The starting design is an 84-residue helical minibinder that rests its second and third helices against an AMP-binding enzyme C-terminal domain-containing protein from Xenorhabdus bovienii.

Target sequence: MYHHYEFLFSLELENILSNYPGILAAAVVAKPDLHWGEVPHAFIELEENSSVTEIELDNYMLSIIARYKRPKGYTFLILPRNTNGKIIKEQLRNIIMNSK

Starting binder sequence: MTEVELFIQAQRDGKPPMELMFAAELALEALKRRSGRLPQRQIEAITSVMDELAEAIDNGESEETIARISRRLGELLQEAERQQ

Here is the predicted structure of the unmutated complex.
């Protein structure tokens, strides 16, 4: 399963996104894509009173990483966490699978 | 196997385009870090073809077009590796 390369890839993107001012945390999961097979999708939790936009983040990512690595989409929400504070990526993958 | 050889194997195995592009990036980074300096013109040629390939994939161009660009990328990576 090529999801292993996504693991290495997702951590890089999450670190870059989390360093942007106004982002509390980021999680990146694979989304099926007709042309690429799979592409990164970013789930972003904003800090309180933050107003960071998708366009702003995409411009930031354009300045830092290779074009093919850029998330193809962004969803802003409160990230689901377990009682230990760890982000529950399975719930994020369910959001991807239930959307079109 | 070298990172360039891994890219060529991924092409041969018909891996998804995202996997191929990641393999190409790893190969380029490995070439940049090896014993000699990779000439800037080779870095630019490789990155230009990688961008062309990414655009072709984004636009849903034909499998024939994507394969041609991918083969050209492999040729550039192999040439750079031979010169090290």
């Amino acid at each position: 399963m090529y999801h292993h390369y996504e693991f290495l890839f997702s951590l890089e993107l999450e670190n870059i996104l989390s360093n942007y001012p106004g982002i509390l945390a980021a999680a990146v999961v694979a989304k099926p894509d007709l042309h690429w097979g799979e592409v990164p999708h970013a789930f972003i939790e904003l800090e309180e009173n933050s107003s960071v936009t998708e366009i702003e983040l995409d411009n930031y990512m354009l300045s830092i990483i290779a074009r093919y690595k850029r998330p193809k989409g962004y969803t802003f929400l409160i990230l689901p966490r377990n009682t230990n504070g760890k982000i529950i990526k399975e719930q994020l993958r369910n959001i991807i699978m239930n959307s079109k | 196997m070298t990172e360039v050889e891994l890219f060529i194997q991924a092409q041969r195995d018909g891996k998804p385009p995202m996997e191929l592009m990641f393999a190409a990036e790893l190969a380029l980074e490995a070439l940049k870090r090896r014993s000699g300096r990779l000439p800037q013109r080779q870095i630019e040629a490789i990155t230009s073809v990688m961008d062309e390939l990414a655009e072709a994939i984004d636009n849903g161009e034909s499998e024939e077009t994507i394969a041609r660009i991918s083969r050209r990328l492999g040729e550039l990576l192999q040439e750079a590796e031979r010169q090290q």

On binder helix 2, Met18 lies among the target's Tyr5, Phe9, Trp36, Val39 and Tyr68, and shares a backbone hydrogen bond with Trp36. Nearby, Glu25 hydrogen-bonds to target Tyr68 and forms a salt bridge with Lys69. From helix 3, Ala54, Ile57 and Asp58 meet the target loop carrying Trp36, with Asp58 hydrogen-bonding to that tryptophan and pairing with target Lys72. All structures and binding effects here are computed, and would need experiments to confirm them.

The first design carries p.Phe22Arg, on helix 2, and is predicted to bind about as tightly as the start. Phenylalanine touches target Tyr5 and Leu8, whereas arginine keeps Tyr5, trades Leu8 for Tyr68 and brings its positive charge near Lys69. Gains and losses may cancel. The start remains the running best, which changes only when a design improves on it.

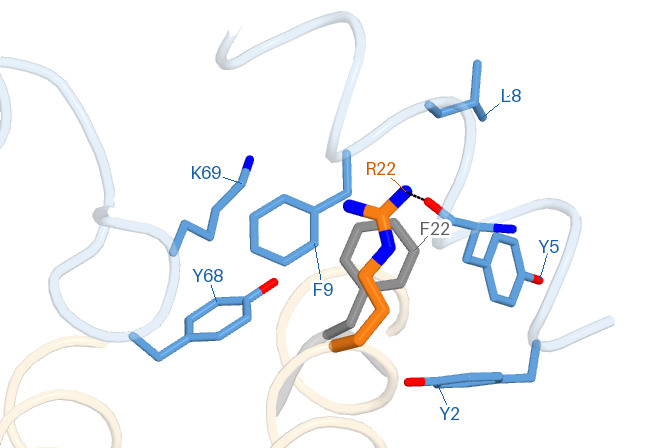
The p.Phe22Arg edit, with the old side chain gray, the new one orange and target residues, including Tyr5, Leu8, Tyr68 and Lys69, blue. These views use one predicted model apiece and draw its polar contacts as dashes; a bond that most other predictions lack is treated as absent in the text.

With p.Phe22Pro, predicted binding is essentially unchanged. Proline leaves target Tyr5 and Leu8 for Tyr68, while binder Met18 picks up target Glu38. Since such different side chains can replace it, the phenylalanine ring seems dispensable.

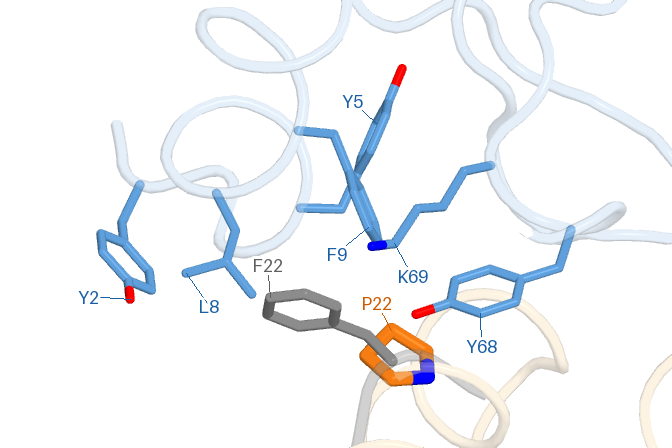
The p.Phe22Pro edit beside target Tyr5, Leu8 and Tyr68.

The design p.Pro17Glu + p.Asp58Ala is predicted to bind far more weakly. Both original residues touch target Trp36, and alanine cannot supply the hydrogen bond or salt bridge of Asp58. No reliable placement emerges for this binder, so its contacts are unknown, and neither edit can be blamed alone.

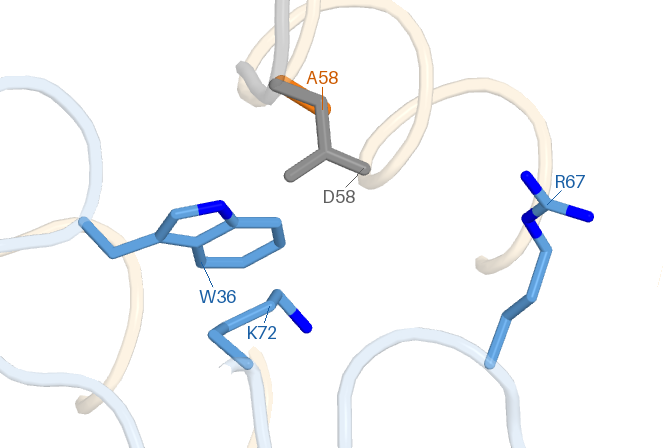
The p.Asp58Ala edit with target Trp36, Arg67 and Lys72.

Reversing a charge on helix 2 with p.Glu25Arg gives a design predicted to bind much more weakly. The hydrogen bond to target Tyr68 and the salt bridge to Lys69 disappear, and binder Met18 also loses Tyr68. Arginine finds target Glu12, but this apparently cannot make up for placing a positive charge beside Lys69.

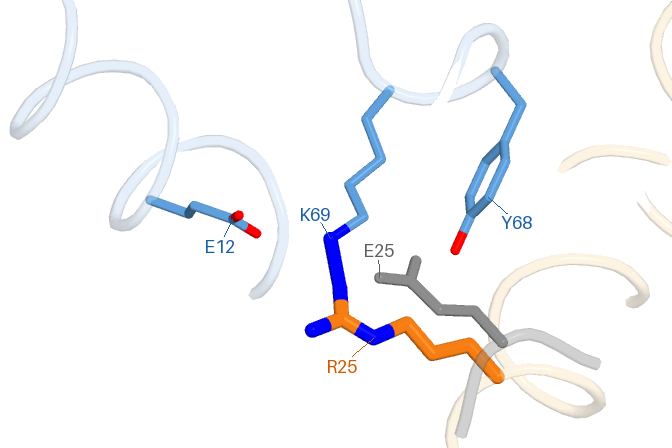
Target Glu12, Tyr68 and Lys69 around the p.Glu25Arg edit.

After p.Met21Ile, also on helix 2, the binder is predicted to bind more weakly. Isoleucine still touches target Trp36 and Tyr68, but binder Met18 and Glu25 lose their packing against Tyr68 as Met50 gains it. The branched side chain may disturb how its neighbours fit around that ring.

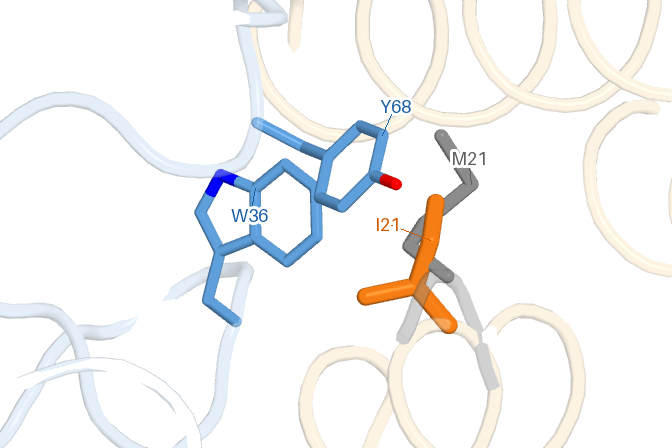
The p.Met21Ile edit next to target Trp36 and Tyr68.

On helix 3, p.Ala54Arg + p.Asp58Glu is predicted to bind far more weakly. Glutamate retains the aspartate's links to target Trp36 and Lys72 and adds a backbone hydrogen bond with His35. Arginine, like alanine, touches Trp36, but sits close to the target's positive Arg67. Repulsion is a plausible cause, although the edits are not tested separately.

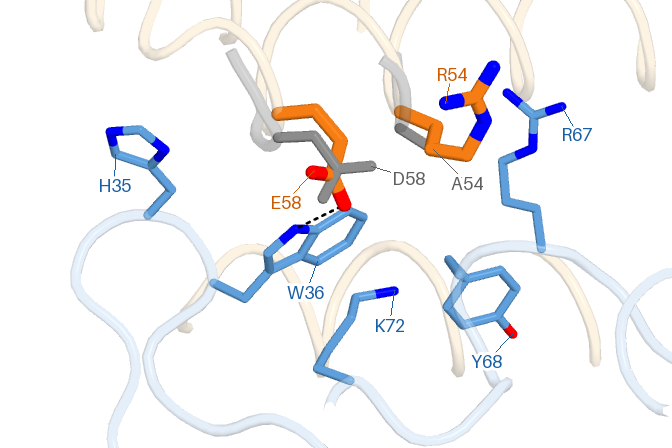
The edits p.Ala54Arg + p.Asp58Glu with target His35, Trp36, Arg67 and Lys72.

Combining p.Glu25Val + p.Ala54Phe yields a design predicted to bind much more weakly. Valine stays against target Tyr68 but gives up the hydrogen bond to it and the salt bridge to Lys69. Phenylalanine extends beyond target Trp36 to Arg67 and Tyr68, while binder Asp58 loses its packing with Trp36. Lost polar bonds, crowding or both may outweigh a new salt bridge from binder Glu55 to Arg67.

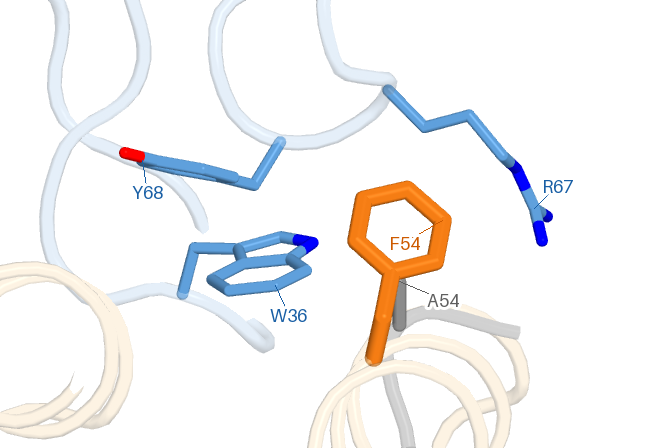
The p.Ala54Phe edit among target Trp36, Arg67 and Tyr68.

With p.Met18Pro + p.Glu19Asp, the binder is predicted to bind far more weakly. Of methionine's target partners, proline keeps only Trp36, and without the backbone hydrogen bond. The binder shifts, its Pro17 leaves Trp36, and the previously unengaged position 19 meets target Tyr2. Proline's short reach and lack of a backbone NH could explain the loss, though the aspartate may contribute.

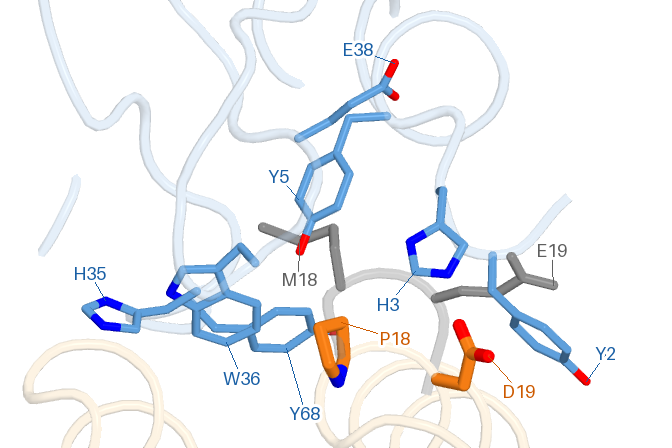
The edits p.Met18Pro + p.Glu19Asp near target Tyr2, Tyr5, Trp36 and Tyr68.

The p.Glu25Trp design is predicted to bind more weakly. Tryptophan lies against target Tyr68 and Lys69 without glutamate's hydrogen bond or salt bridge. Binder Met50 takes up contact with Tyr68 as Met18 loses it, and binder Glu55 touches target Arg67. The milder penalty than with arginine suggests that removing the negative charge costs less than reversing it.

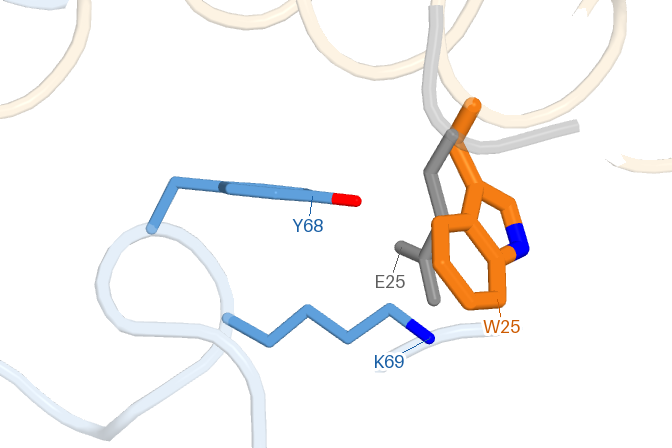
Target Tyr68 and Lys69 beside the p.Glu25Trp edit.

Introducing p.Glu19Ser on helix 2 leaves predicted binding about where it was. Glutamate has no steady partner, and serine only grazes target Leu8, so this position appears peripheral to the interface.

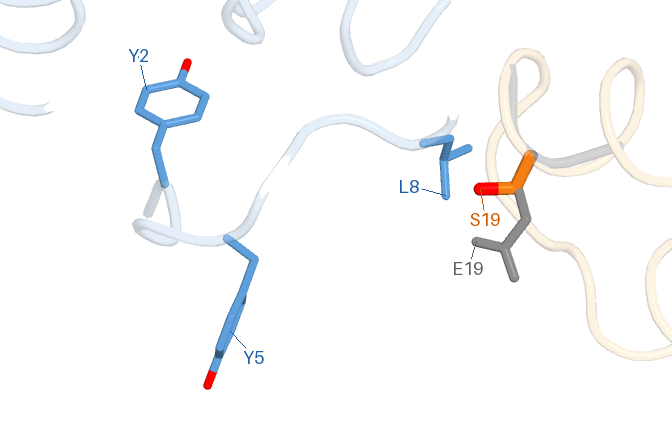
The p.Glu19Ser edit with target Tyr2, Tyr5 and Leu8.

For p.Ile57Thr, on helix 3, the prediction is no appreciable change in binding. Threonine is smaller and more polar than isoleucine, yet it keeps contact with target His35 and Trp36, perhaps because it has a similar branched shape.

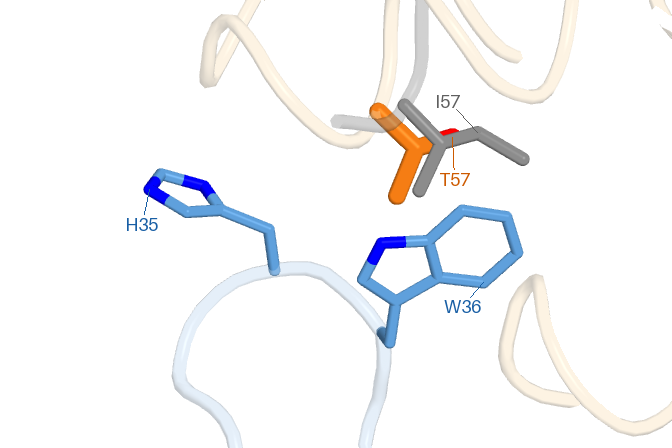
The p.Ile57Thr edit against target His35 and Trp36.

A design bearing p.Met18Arg + p.Glu25Arg is predicted to bind far more weakly. It cannot be placed on the target with confidence. The edit at 25 is already very costly alone, and a charge among methionine's largely hydrophobic partners may add to the damage.

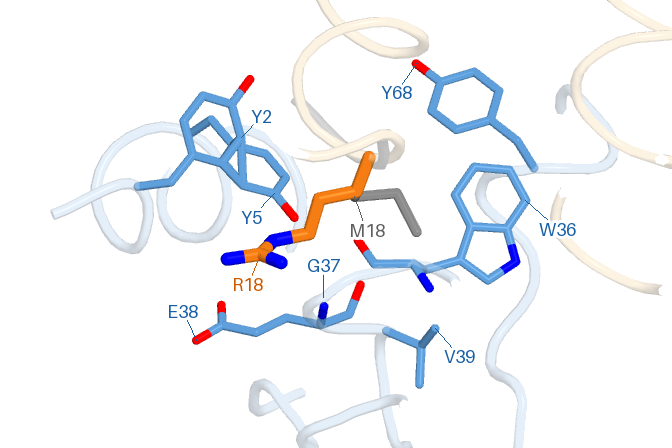
The p.Met18Arg edit, laid onto the earlier design's pose, near target Tyr5, Trp36, Val39 and Tyr68.

With p.Ile57Tyr, the binder is predicted to bind more weakly. Tyrosine holds on to target Trp36 but loses His35. Its long aromatic side chain probably fits this loop less well than compact isoleucine or threonine.

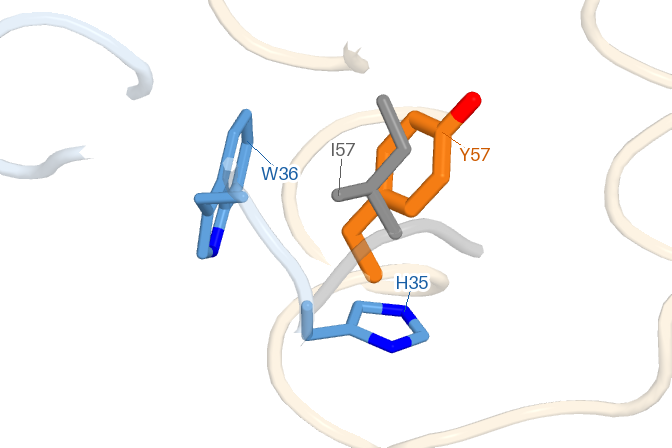
Target His35 and Trp36 alongside the p.Ile57Tyr edit.

The helix 2 pair p.Met21Ser + p.Phe22Ile gives a design predicted to bind more tightly. Serine keeps target Tyr68 but releases Trp36, and isoleucine keeps Tyr5 but releases Leu8. Elsewhere, binder Leu26 reaches Tyr5, binder Met50 reaches Tyr68, and binder Asp51 hydrogen-bonds to the backbone of target Arg67. Smaller side chains may let other residues settle against the target, though neither edit can be credited alone. Both are carried forward in the new running best.

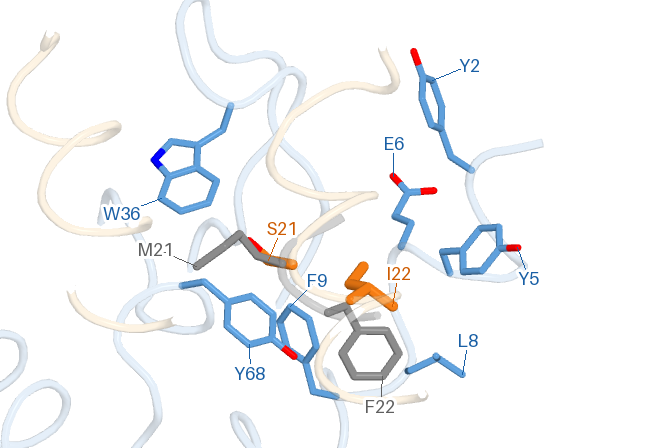
The edits p.Met21Ser + p.Phe22Ile with target Tyr5, Leu8, Trp36 and Tyr68.

Adding p.Ile57Val produces a design predicted to bind more tightly than that running best. Valine, one carbon smaller, preserves the contacts with target His35 and Trp36. Binder Met18 gains target Phe7, while binder Ile22 and Leu26 leave Tyr5 and Asp51 loses its hydrogen bond. These mixed changes do not clearly explain the gain. Val57 joins Ser21 and Ile22 in the running best.

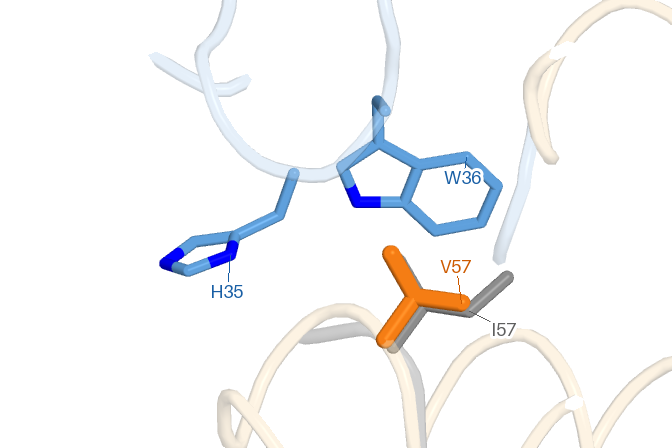
The p.Ile57Val edit beside target His35 and Trp36.

On this background, p.Met18Gln + p.Glu25Gln is predicted to bind much more weakly. No dependable bound arrangement is found, so any explanation rests on chemistry. Glutamine roughly preserves size at both sites, but makes position 18 polar among the target's aromatic rings and removes the charge that pairs position 25 with target Lys69. Either change could matter.

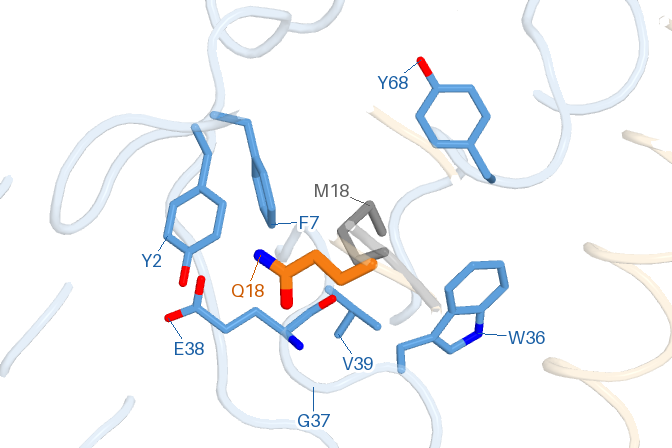
The p.Met18Gln edit, laid onto the earlier design's pose, with target Phe7, Trp36 and Tyr68.

The binder with p.Ala54Asp is predicted to bind far more weakly. Like alanine, aspartate touches target Trp36, Arg67 and Tyr68, and it adds a hydrogen bond to the Tyr68 backbone. Binder Asp51 also gains a salt bridge to Arg67, although binder Met50 loses Tyr68. Stripping water from a carboxylate in this close space probably costs more than the new bonds return.

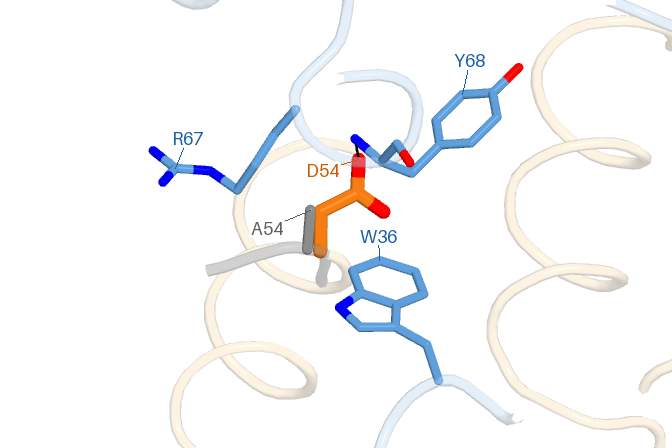
Target Trp36, Arg67 and Tyr68 around the p.Ala54Asp edit.

With p.Asp51Glu + p.Asp58Ala, both on helix 3, the design is predicted to bind much more weakly. In the running best, Asp51 only brushes target Arg67, whereas Asp58 hydrogen-bonds to target Trp36 and pairs with Arg67, Arg70 and Lys72. Neither replacement keeps a steady contact, and binder Met50 and Ala54 lose target Tyr68. Removing the Asp58 network is the likelier cause, though it is not isolated.

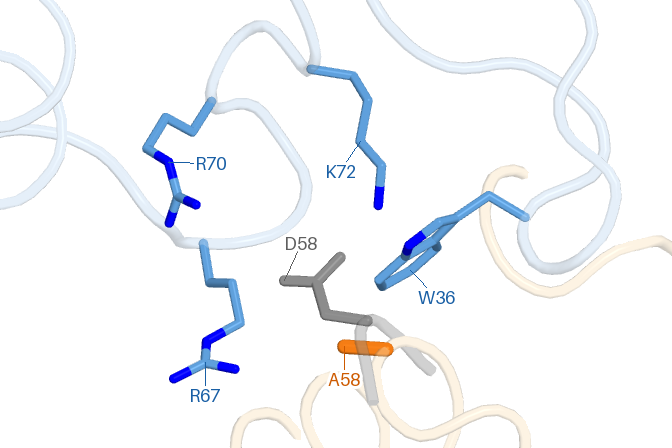
The p.Asp58Ala edit facing target Trp36, Arg67, Arg70 and Lys72.

The design p.Val57His + p.Asp58Ser is predicted to bind far more weakly. Histidine hydrogen-bonds to target His35 but leaves Trp36, and serine merely skims target Asp33, Leu34 and His35, with none of aspartate's salt bridges. The binder moves, and its Met18 loses target Phe7, Phe9 and the backbone bond to Trp36. Together, these helix 3 edits seem to unsettle helix 2 as well.

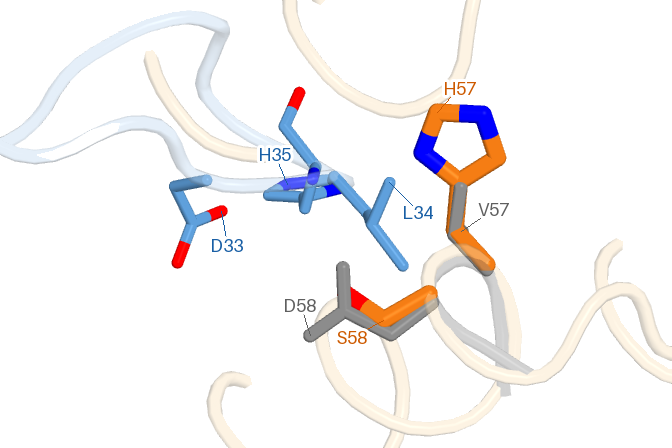
The edits p.Val57His + p.Asp58Ser, with the old binder laid onto the new pose, near target Asp33, Leu34 and His35.

The best design overall is p.Met21Ser + p.Phe22Ile + p.Ile57Val. It is predicted to bind more tightly than the start, and its interface is modelled with confidence.

Final binder sequence: MTEVELFIQAQRDGKPPMELSIAAELALEALKRRSGRLPQRQIEAITSVMDELAEAVDNGESEETIARISRRLGELLQEAERQQ

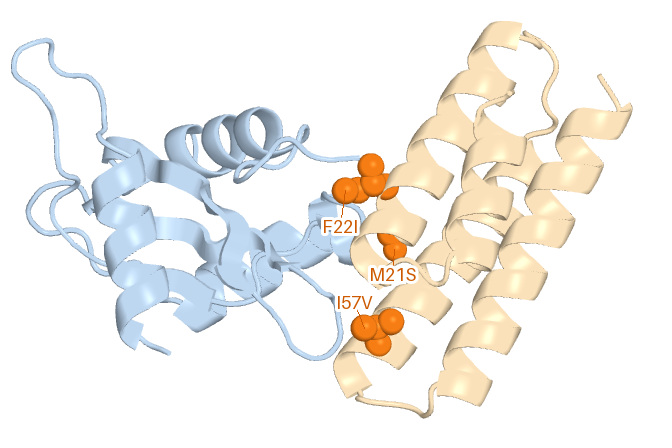
The final complex, with the target pale blue, the binder pale orange and the side chains that differ from the start as orange spheres.

Against this target, the predictions favor a binder that surrounds target Trp36 and Tyr68 and offers acidic side chains to the positive charges nearby. On helix 2, that means a flexible, hydrophobic Met18 among the target's aromatic rings, with its backbone bond to Trp36 intact, and a negative Glu25 facing target Tyr68 and Lys69. On helix 3, it means a small, uncharged Ala54, a compact Val57, and Asp58 linking target Trp36 with Arg67, Arg70 and Lys72. The case for binder Met18 and Asp58 rests on their contacts and on paired edits.

Binder Ser21 and Ile22 are favored together, while positions 19 and 22 tolerate some variety. The predictions argue against removing or reversing the charge at 25, isoleucine alone at 21, charge and probably bulk at 54, an aromatic ring at 57, and combinations that give up Met18 or Asp58.